# Designing a minibinder against FabZ

The target is the putative 3-hydroxyacyl-(acyl-carrier-protein) dehydratase FabZ from Paraburkholderia ribeironis.

Target sequence: MNRSMNYTFDERQVRLILPHRVPMLLVDRVSECSLSLDSMQAIKQITVGDSMMFRSRHGHDIFPPTLVIEALAQSCGLLMKLRWLRSQGVDVAAFAGGDDTVLEAVRIPYSVLAETRARQLRLVRPGNSLRLNIQLTLERGSMARFTASAMGETGLHTELDVLLAFPEYTT

Starting minibinder: KKKKKYEFKVRIELKRKDDPDGTKEVTIFAELDDDDDDVESALTIARMSALAALELLFDDDDDDEIDYEFHIKVFLRINEDE

A model of the two together, with the target as the first chain:
Amino acid sequence: MNRSMNYTFDERQVRLILPHRVPMLLVDRVSECSLSLDSMQAIKQITVGDSMMFRSRHGHDIFPPTLVIEALAQSCGLLMKLRWLRSQGVDVAAFAGGDDTVLEAVRIPYSVLAETRARQLRLVRPGNSLRLNIQLTLERGSMARFTASAMGETGLHTELDVLLAFPEYTT
Amino acid sequence: KKKKKYEFKVRIELKRKDDPDGTKEVTIFAELDDDDDDVESALTIARMSALAALELLFDDDDDDEIDYEFHIKVFLRINEDE
């Protein structure tokens, strides 16, 4: 099977997988996701109207560095949940093609950020578009580890590793 | 059916590499009842509240370059009541 293509997921499809809502939903869409579900690029647009913006002591708007970590964690959770759906027999390709009914028979368990170590190299300001790159590095039972980065037009903003868990998942 | 309580301990360490006094730690505790429709969003809110406690330490010079290291660890205990 020749499978060099990627999935994409729009804002509506992201909302069907992630439970977060505005202003806590920090993933706008998925621009690339490998068919093997082991890597993904999500998008977060940073606008002047973003309600989570922090105003610095110098009067400049900053998208908080800690929210970049959260956006990356939500993106990892999204990929982990897509892998969960596949493990339950859900046709992820049909979902990506717009068939939401494939989700009706399945409940997606909640995930927990267990640990992350992050390094942040650049502040994020309004007008940035962040590419959130996610790579699964280990999956074992109810646990998954990822490396991730947030890239802007001027380079790397954040890189991290993250450990996620499905606490409700049993063998 | 069964009521669950979720107890969180969130420990955050922030280190700013260009600051000789630059390691800060925050620990926050939170509880959630099973009445929440969505435990994951509640976990996110709790974690972001802990992270917000650290945001007051950020300073933006005229330069966007920074060097911050975060280590975040979350402990969750799930209790079921009768």
């Amino acid at each position: 099977m020749n499978r060099s293509m990627n999935y994409t997921f729009d804002e509506r499809q992201v909302r069907l997988i992630l439970p977060h809502r505005v202003p806590m939903l920090l993933v706008d869409r998925v621009s690339e996701c490998s068919l093997s579900l082991d890597s993904m690029q999500a998008i977060k647009q940073i606008t002047v109207g973003d309600s989570m913006m922090f105003r610095s002591r110098h009067g400049h708007d900053i998208f908080p560095p800690t929210l970049v970590i959260e956006a990356l964690a939500q993106s990892c959770g999204l990929l982990m949940k897509l892998r969960w759906l596949r493990s339950q027999g859900v046709d992820v390709a049909a979902f990506a093609g717009g068939d939401d009914t494939v989700l009706e028979a399945v409940r997606i368990p909640y995930s927990v950020l267990a640990e992350t170590r992050a390094r942040q190299l650049r502040l994020v300001r309004p007008g940035n578009s962040l590419r959130l790159n996610i790579q699964l590095t280990l999956e074992r039972g109810s646990m998954a580890r990822f490396t991730a980065s947030a890239m802007g037009e001027t380079g790397l903003h954040t890189e991290l590793d993250v450990l996620l868990a499905f606490p409700e998942y049993t063998t | 059916k069964k009521k669950k309580k979720y107890e969180f301990k969130v420990r955050i360490e922030l280190k700013r590499k260009d600051d000789p006094d630059g390691t800060k730690e925050v620990t926050i505790f939170a509880e959630l009842d099973d009445d929440d429709d969505d435990v994951e969003s509640a976990l996110t809110i709790a974690r972001m509240s802990a992270l917000a406690a650290l945001e007051l330490l950020f300073d933006d010079d005229d330069d966007d370059e920074i060097d911050y290291e975060f280590h975040i660890k979350v402990f969750l205990r799930i209790n079921e009541d009768e």

Every structure and outcome here comes from computational prediction of the binding interface, and none is measured.

## The loop and strand along the target's edge

Round 1. What happens when two binder loop residues change, in K17P/I66Y?

Result: The pair is predicted to be very harmful, so the starting design remains the baseline, the best so far. Binder I66 packs against target Q120, L121, R122 and L123. Tyrosine keeps the backbone hydrogen bond to L121 but packs only on L123, suggesting a poor fit. P17 removes a like-charge encounter with target R119, though proline may also strain its loop.

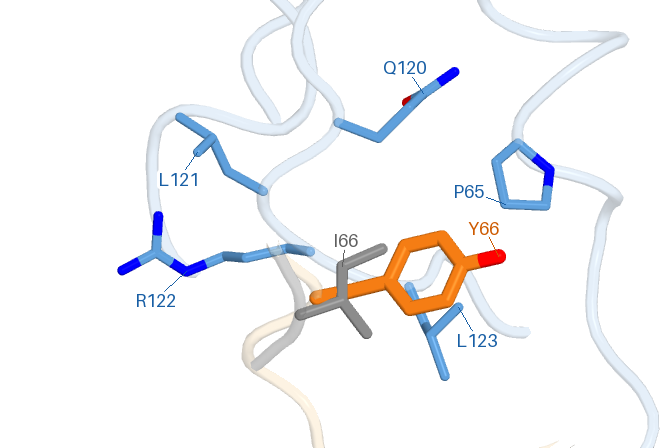
I66Y beside target Q120 to L123, with the old side chain gray, the new one orange and target residues blue. Each close-up shows one of several predicted models, with close polar atoms joined by dashes; only those that persist from model to model count as bonds in the text.

Round 2. How does the binder take the loop edits D60A/D67E?

Result: They are predicted to be harmless, but without a gain the baseline stands. Alanine gives up hydrogen bonds to target S56 and H60 and a salt bridge to R125, touching F54 instead. E67 preserves the salt bridge to target R119, and a new one between binder D61 and target R57 may compensate for the losses.

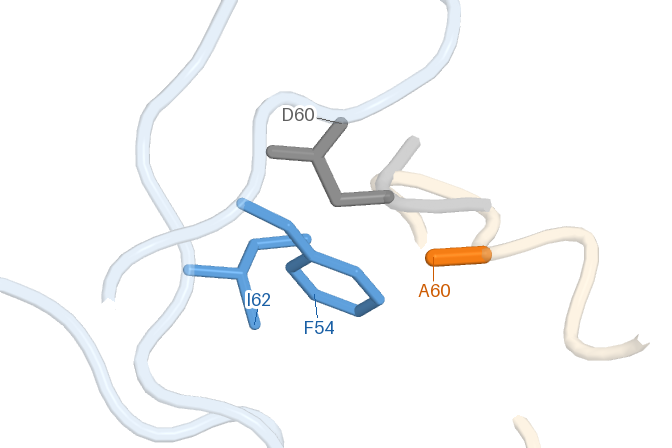
D60A near target F54 and I62, with the old binder laid onto the new pose.

Round 3. What about D60E/F70M, in the loop and third strand?

Result: This too is predicted to be harmless, and the baseline stays. Binder E60 makes no lasting contact, so the aspartate's network seems dispensable here. M70 loses target Q120 but retains the packing on T66 and I69 and the backbone bond to A118.

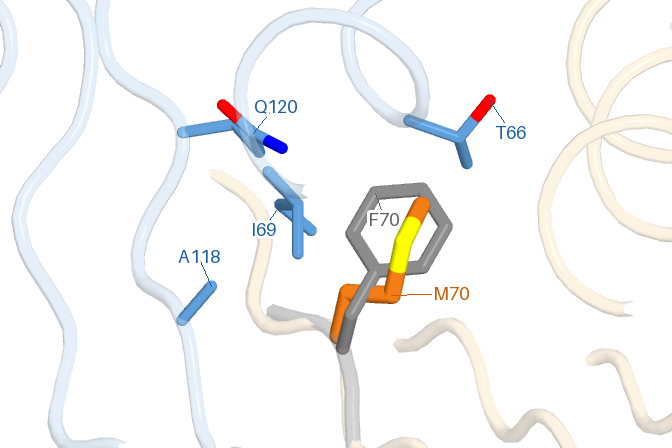
F70M among target T66, I69, A118 and Q120.

Round 4. What follows from L43F/Y68D, in the helix and third strand?

Result: The prediction is a harmless change, and it is not kept. Binder F43 adds target Y110 to its contact with V112. D68 holds the same backbone hydrogen bond to target Q120 as tyrosine, a bond that needs no aromatic ring.

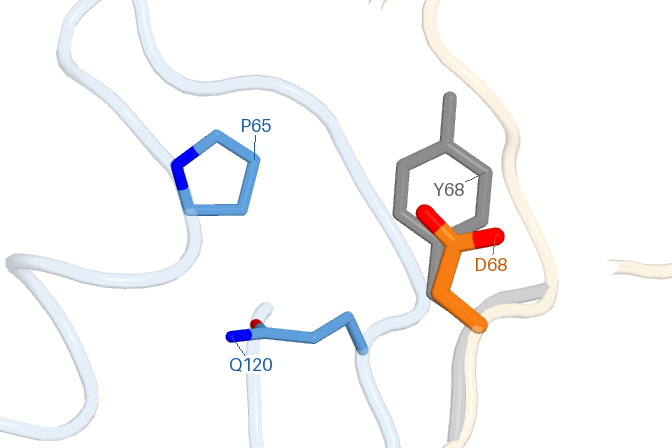
Y68D beside target P65 and Q120.

Round 5. How does D64T/H71N, in the loop and third strand, compare?

Result: It is predicted to be harmful and is dropped. Binder T64 keeps the backbone bond to target L123 but, being uncharged, loses the salt bridge to R125. N71 gives up histidine's hydrogen bond to target E115 and its packing on E115 and R117. Either loss could be responsible.

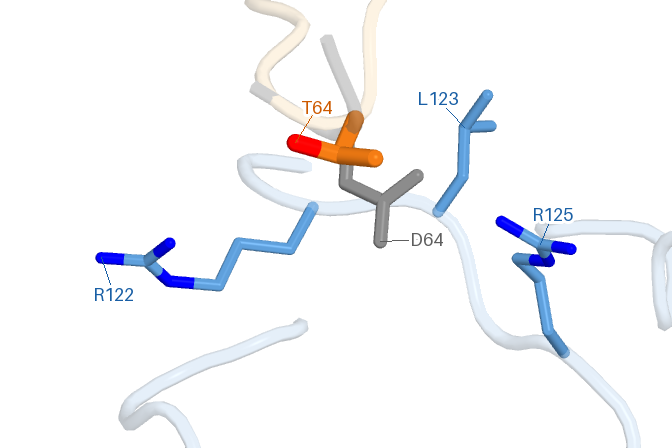
D64T near target R122, L123 and R125.

## The helix and nearby positions

Round 6. What if two helix side chains shrink, in M48V/L51A?

Result: The edits are predicted to be helpful and enter the baseline. Binder V48 still packs on target M24, L67 and E70, and A51 on T66. Elsewhere, binder E55 gains target P65 and binder L56 gains F54, while a few other contacts lapse. Smaller side chains may let the helix settle better, but neither edit is tested alone.

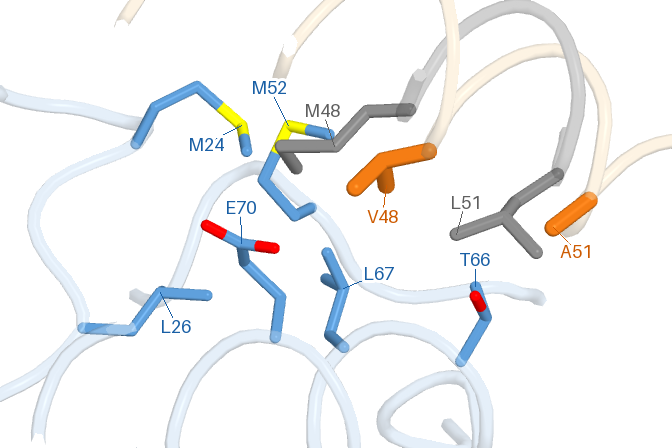
M48V/L51A facing target M24, T66, L67 and E70.

Round 7. What does Y6R/D34Q do, in the first strand and a loop?

Result: A harmful effect is predicted, so neither edit stays. Binder R6 hydrogen-bonds to and packs on target Y110 as tyrosine does, and position 34 has no stable contact in either form. The edited residues' contacts do not explain the decline.

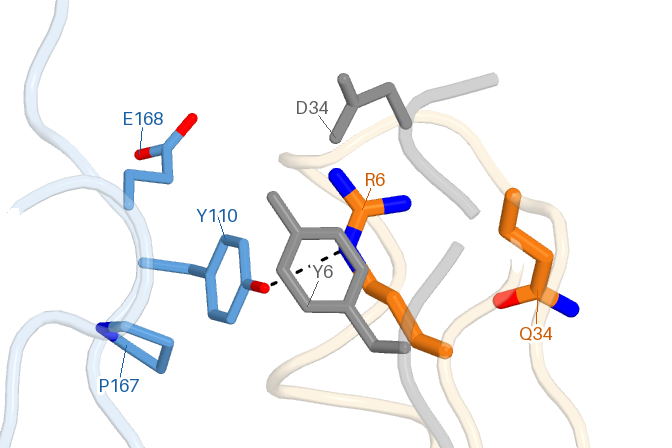
Y6R/D34Q, with target Y110, P167 and E168.

Round 8. Where does I66L/K73D, in the loop and third strand, leave the design?

Result: It is predicted to be harmful, and the baseline holds. Binder L66 reproduces isoleucine's contacts. At position 73, a lysine resting on target E115 becomes an aspartate near that same acid, making repulsion the likelier cause.

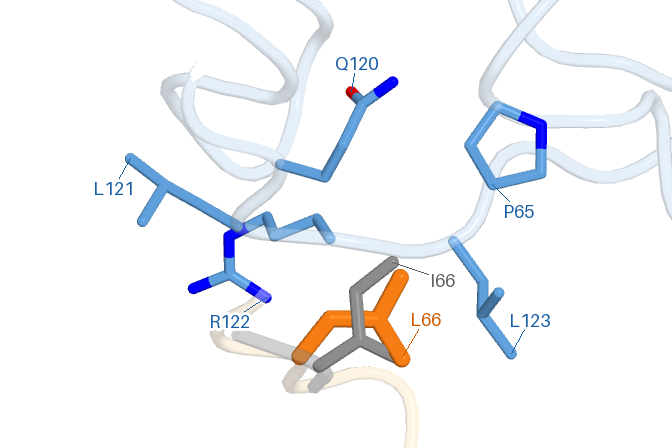
I66L against target Q120, L121, R122 and L123.

Round 9. How does the helix edit in E40N/I66Y fare with its loop partner?

Result: The pair is predicted to be very harmful and is discarded. Binder E40 forms a salt bridge with target K81, hydrogen-bonds to H20 and S111, and packs on P19 and Y110. The shorter, neutral asparagine only grazes this site. Y66 also loses the backbone bond to target L121, so both edits may contribute.

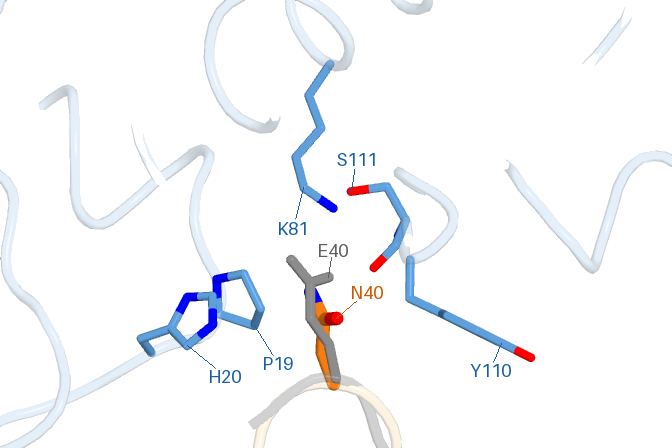
E40N near target P19, H20, K81, Y110 and S111.

## The two ends of the helix

Round 10. What comes of A52M/F58I, in the helix and the loop after it?

Result: These edits are predicted to be helpful and join M48V/L51A in the baseline. Binder A52 reaches only target F54, whereas methionine also packs on P64, T66 and L67. F58 has no steady partner, but I58 packs on target F54, I62, P65 and L123 and forms a backbone hydrogen bond with R57. Together they appear to cover this largely hydrophobic patch more fully.

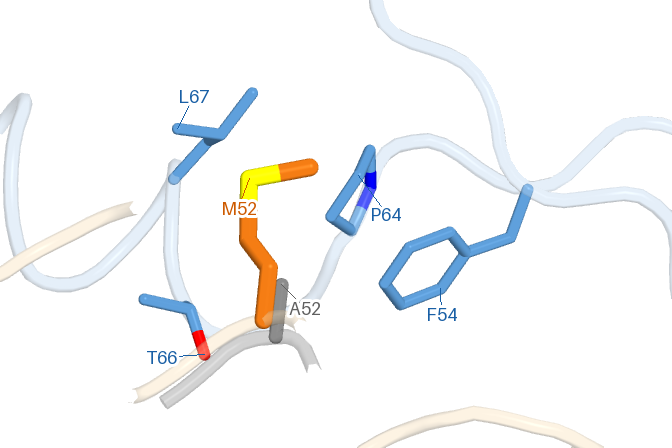
A52M among target F54, P64, T66 and L67.

Round 11. What is the effect of E40L/I72V, in the helix and third strand?

Result: The prediction is very harmful, and the baseline is unchanged. Binder L40 packs on target P19 and Y110 but cannot make glutamate's salt bridge or side-chain hydrogen bonds. The smaller V72 retains target T116 but no longer reaches L113.

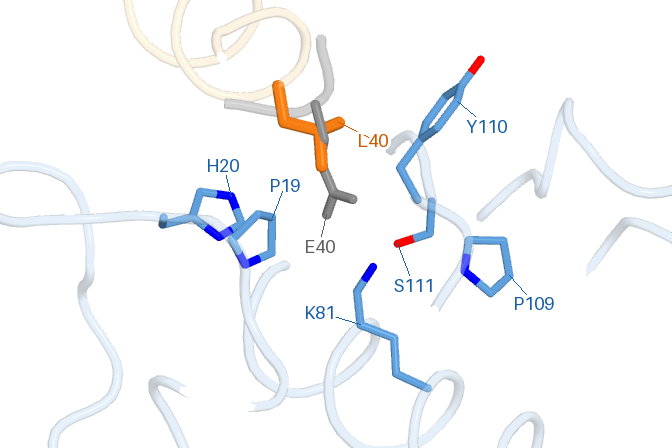
E40L near target P19, H20, K81, Y110 and S111.

Round 12. And with a neighbouring loop edit instead, in D37N/E40L?

Result: This is predicted to be harmful, though less severely, and is also dropped. Binder L40 now touches only target Y110. D37 has only a marginal contact to lose, which points toward the missing glutamate.

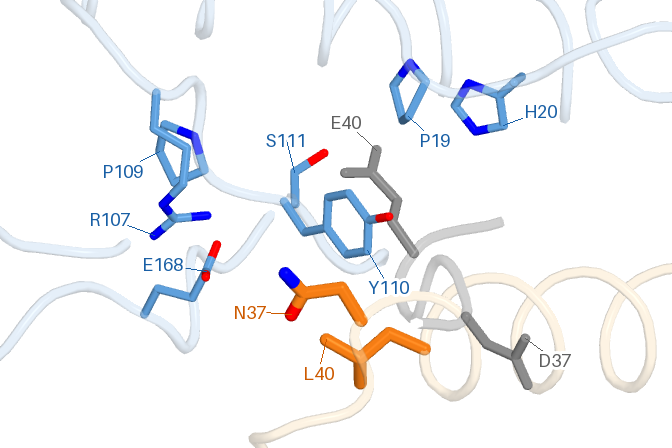
D37N/E40L near target P19, H20, Y110 and S111.

## Charged side chains and strand packing

Round 13. What happens with R47L/D59Q, in the helix and following loop?

Result: The pair is predicted to be harmful and is set aside. Binder L47 still touches target E70 but loses arginine's salt bridge to it and the packing on L113. Q59 trades a hydrogen bond to target H58 for a backbone bond to R57.

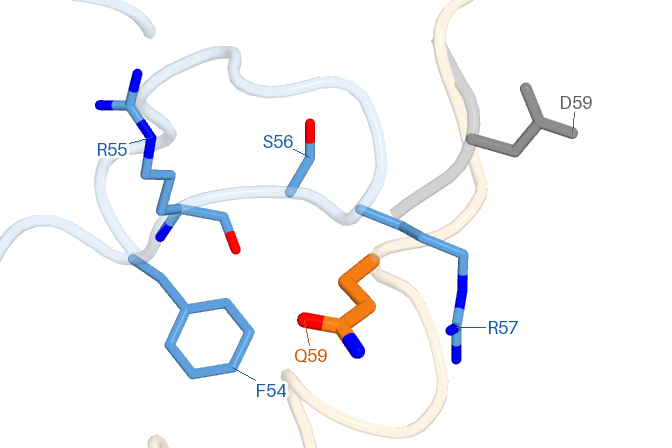
D59Q near target F54, S56 and R57, with the old binder laid onto the new pose.

Round 14. How do the loop edits D38E/D59S compare?

Result: They are predicted to be harmless, leaving the baseline in place. Binder position 38 only brushes the target either way. S59 loses target R57 and H58, and neighbouring I58 sheds contacts too. This tolerance makes R47L the stronger suspect in the previous round.

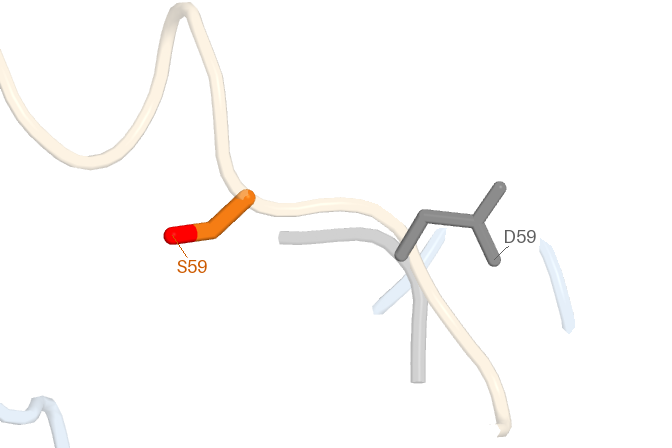
D59S, with the old binder laid onto the new pose and no target residue close enough to draw.

Round 15. What about Y6V/R47Q, in the first strand and helix?

Result: A harmful change is predicted, and it is not adopted. Binder position 6 scarcely meets target Y110 before or after. Q47 loses the salt bridge to target E70, as leucine does, again suggesting that a positive charge belongs here.

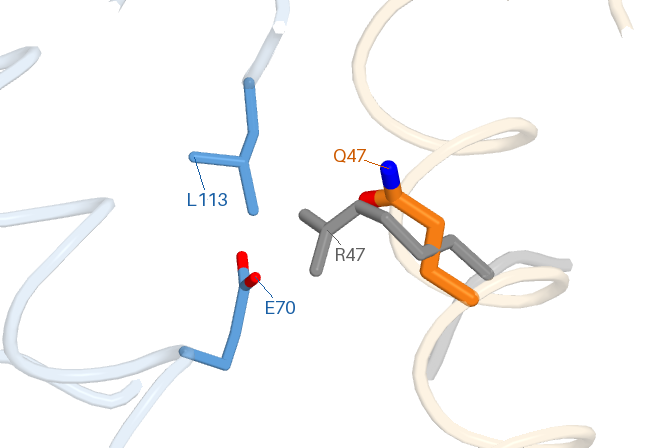
R47Q beside target E70 and L113.

Round 16. How does the third strand respond to E69D/I72F?

Result: The edits are predicted to be harmful and are left out. Binder position 69 stays peripheral. F72 keeps isoleucine's contacts and adds target E115, but binder H71 and V74 lose packing on target E115 and L113, respectively. The ring may crowd its neighbours.

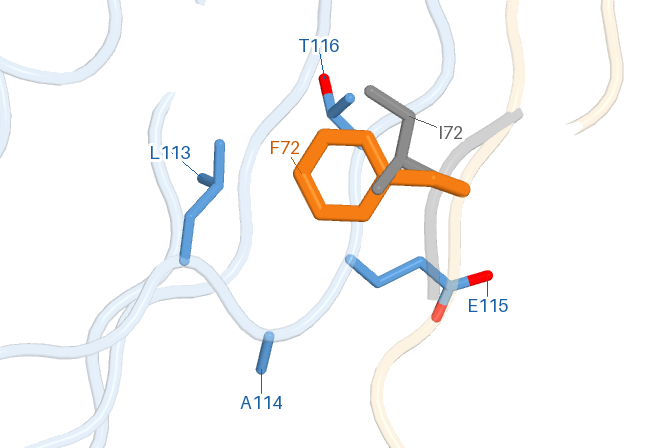
F72, from the edit I72F, along target L113 to T116.

Round 17. What does E40D/D60M do, in the helix and following loop?

Result: It is predicted to be harmful, so the baseline stands. Binder D40 keeps the salt bridge to target K81 and the hydrogen bonds to S111, but loses packing on H20 and S111. M60 swaps polar bonds for packing on target F54, I62 and P65, while binder I58 loses F54. Aspartate may be too short, or methionine may displace I58.

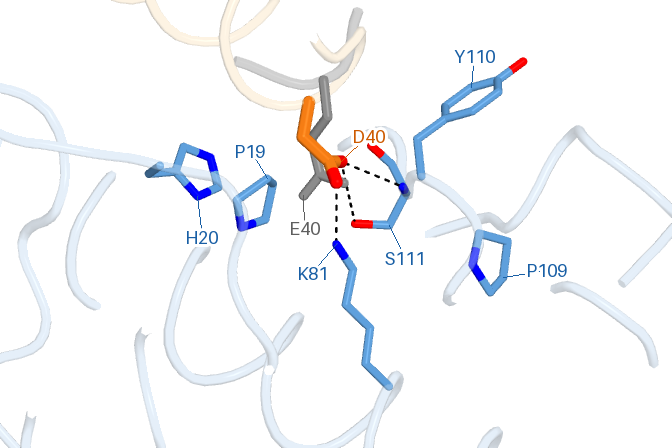
E40D near target P19, H20, K81, Y110 and S111.

## The whole interface

The best design comes from round 10, carries M48V/L51A/A52M/F58I, and is predicted to be far better than the start.

Final sequence: KKKKKYEFKVRIELKRKDDPDGTKEVTIFAELDDDDDDVESALTIARVSAAMALELLIDDDDDDEIDYEFHIKVFLRINEDE

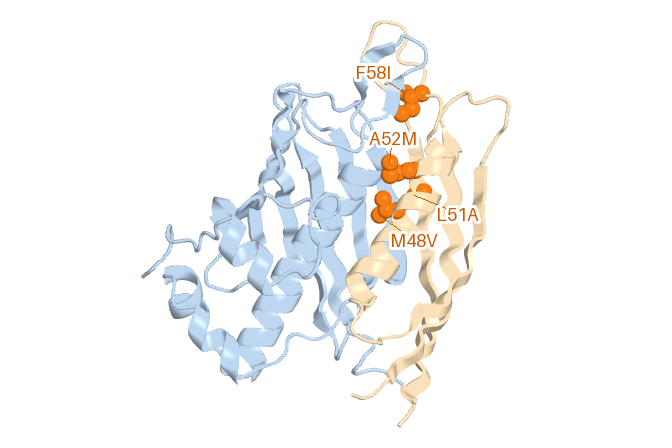
The final complex, with the target pale blue, the binder pale orange and side chains that differ from the start as orange spheres.

On the binder's helix, the predictions favor glutamate at 40, engaging target K81 and S111, and arginine at 47, opposite target E70. They favor small hydrophobic residues at 48 and 51, with methionine at 52 and isoleucine at 58 covering the patch around target F54.

Along the target's edge, they favor backbone pairing from binder 64 to 74, with isoleucine at 66 and 72, and retaining D64 and H71 opposite target R125 and E115. Binder positions 38, 43, 59, 60, 67, 68 and 70 each tolerate at least one substitution.

Since every edit comes paired, the cautions are inferences: avoid shortening or neutralizing binder E40, removing the charge at 47, placing aromatic rings at 66 or 72, or setting an acid at 73 beside target E115.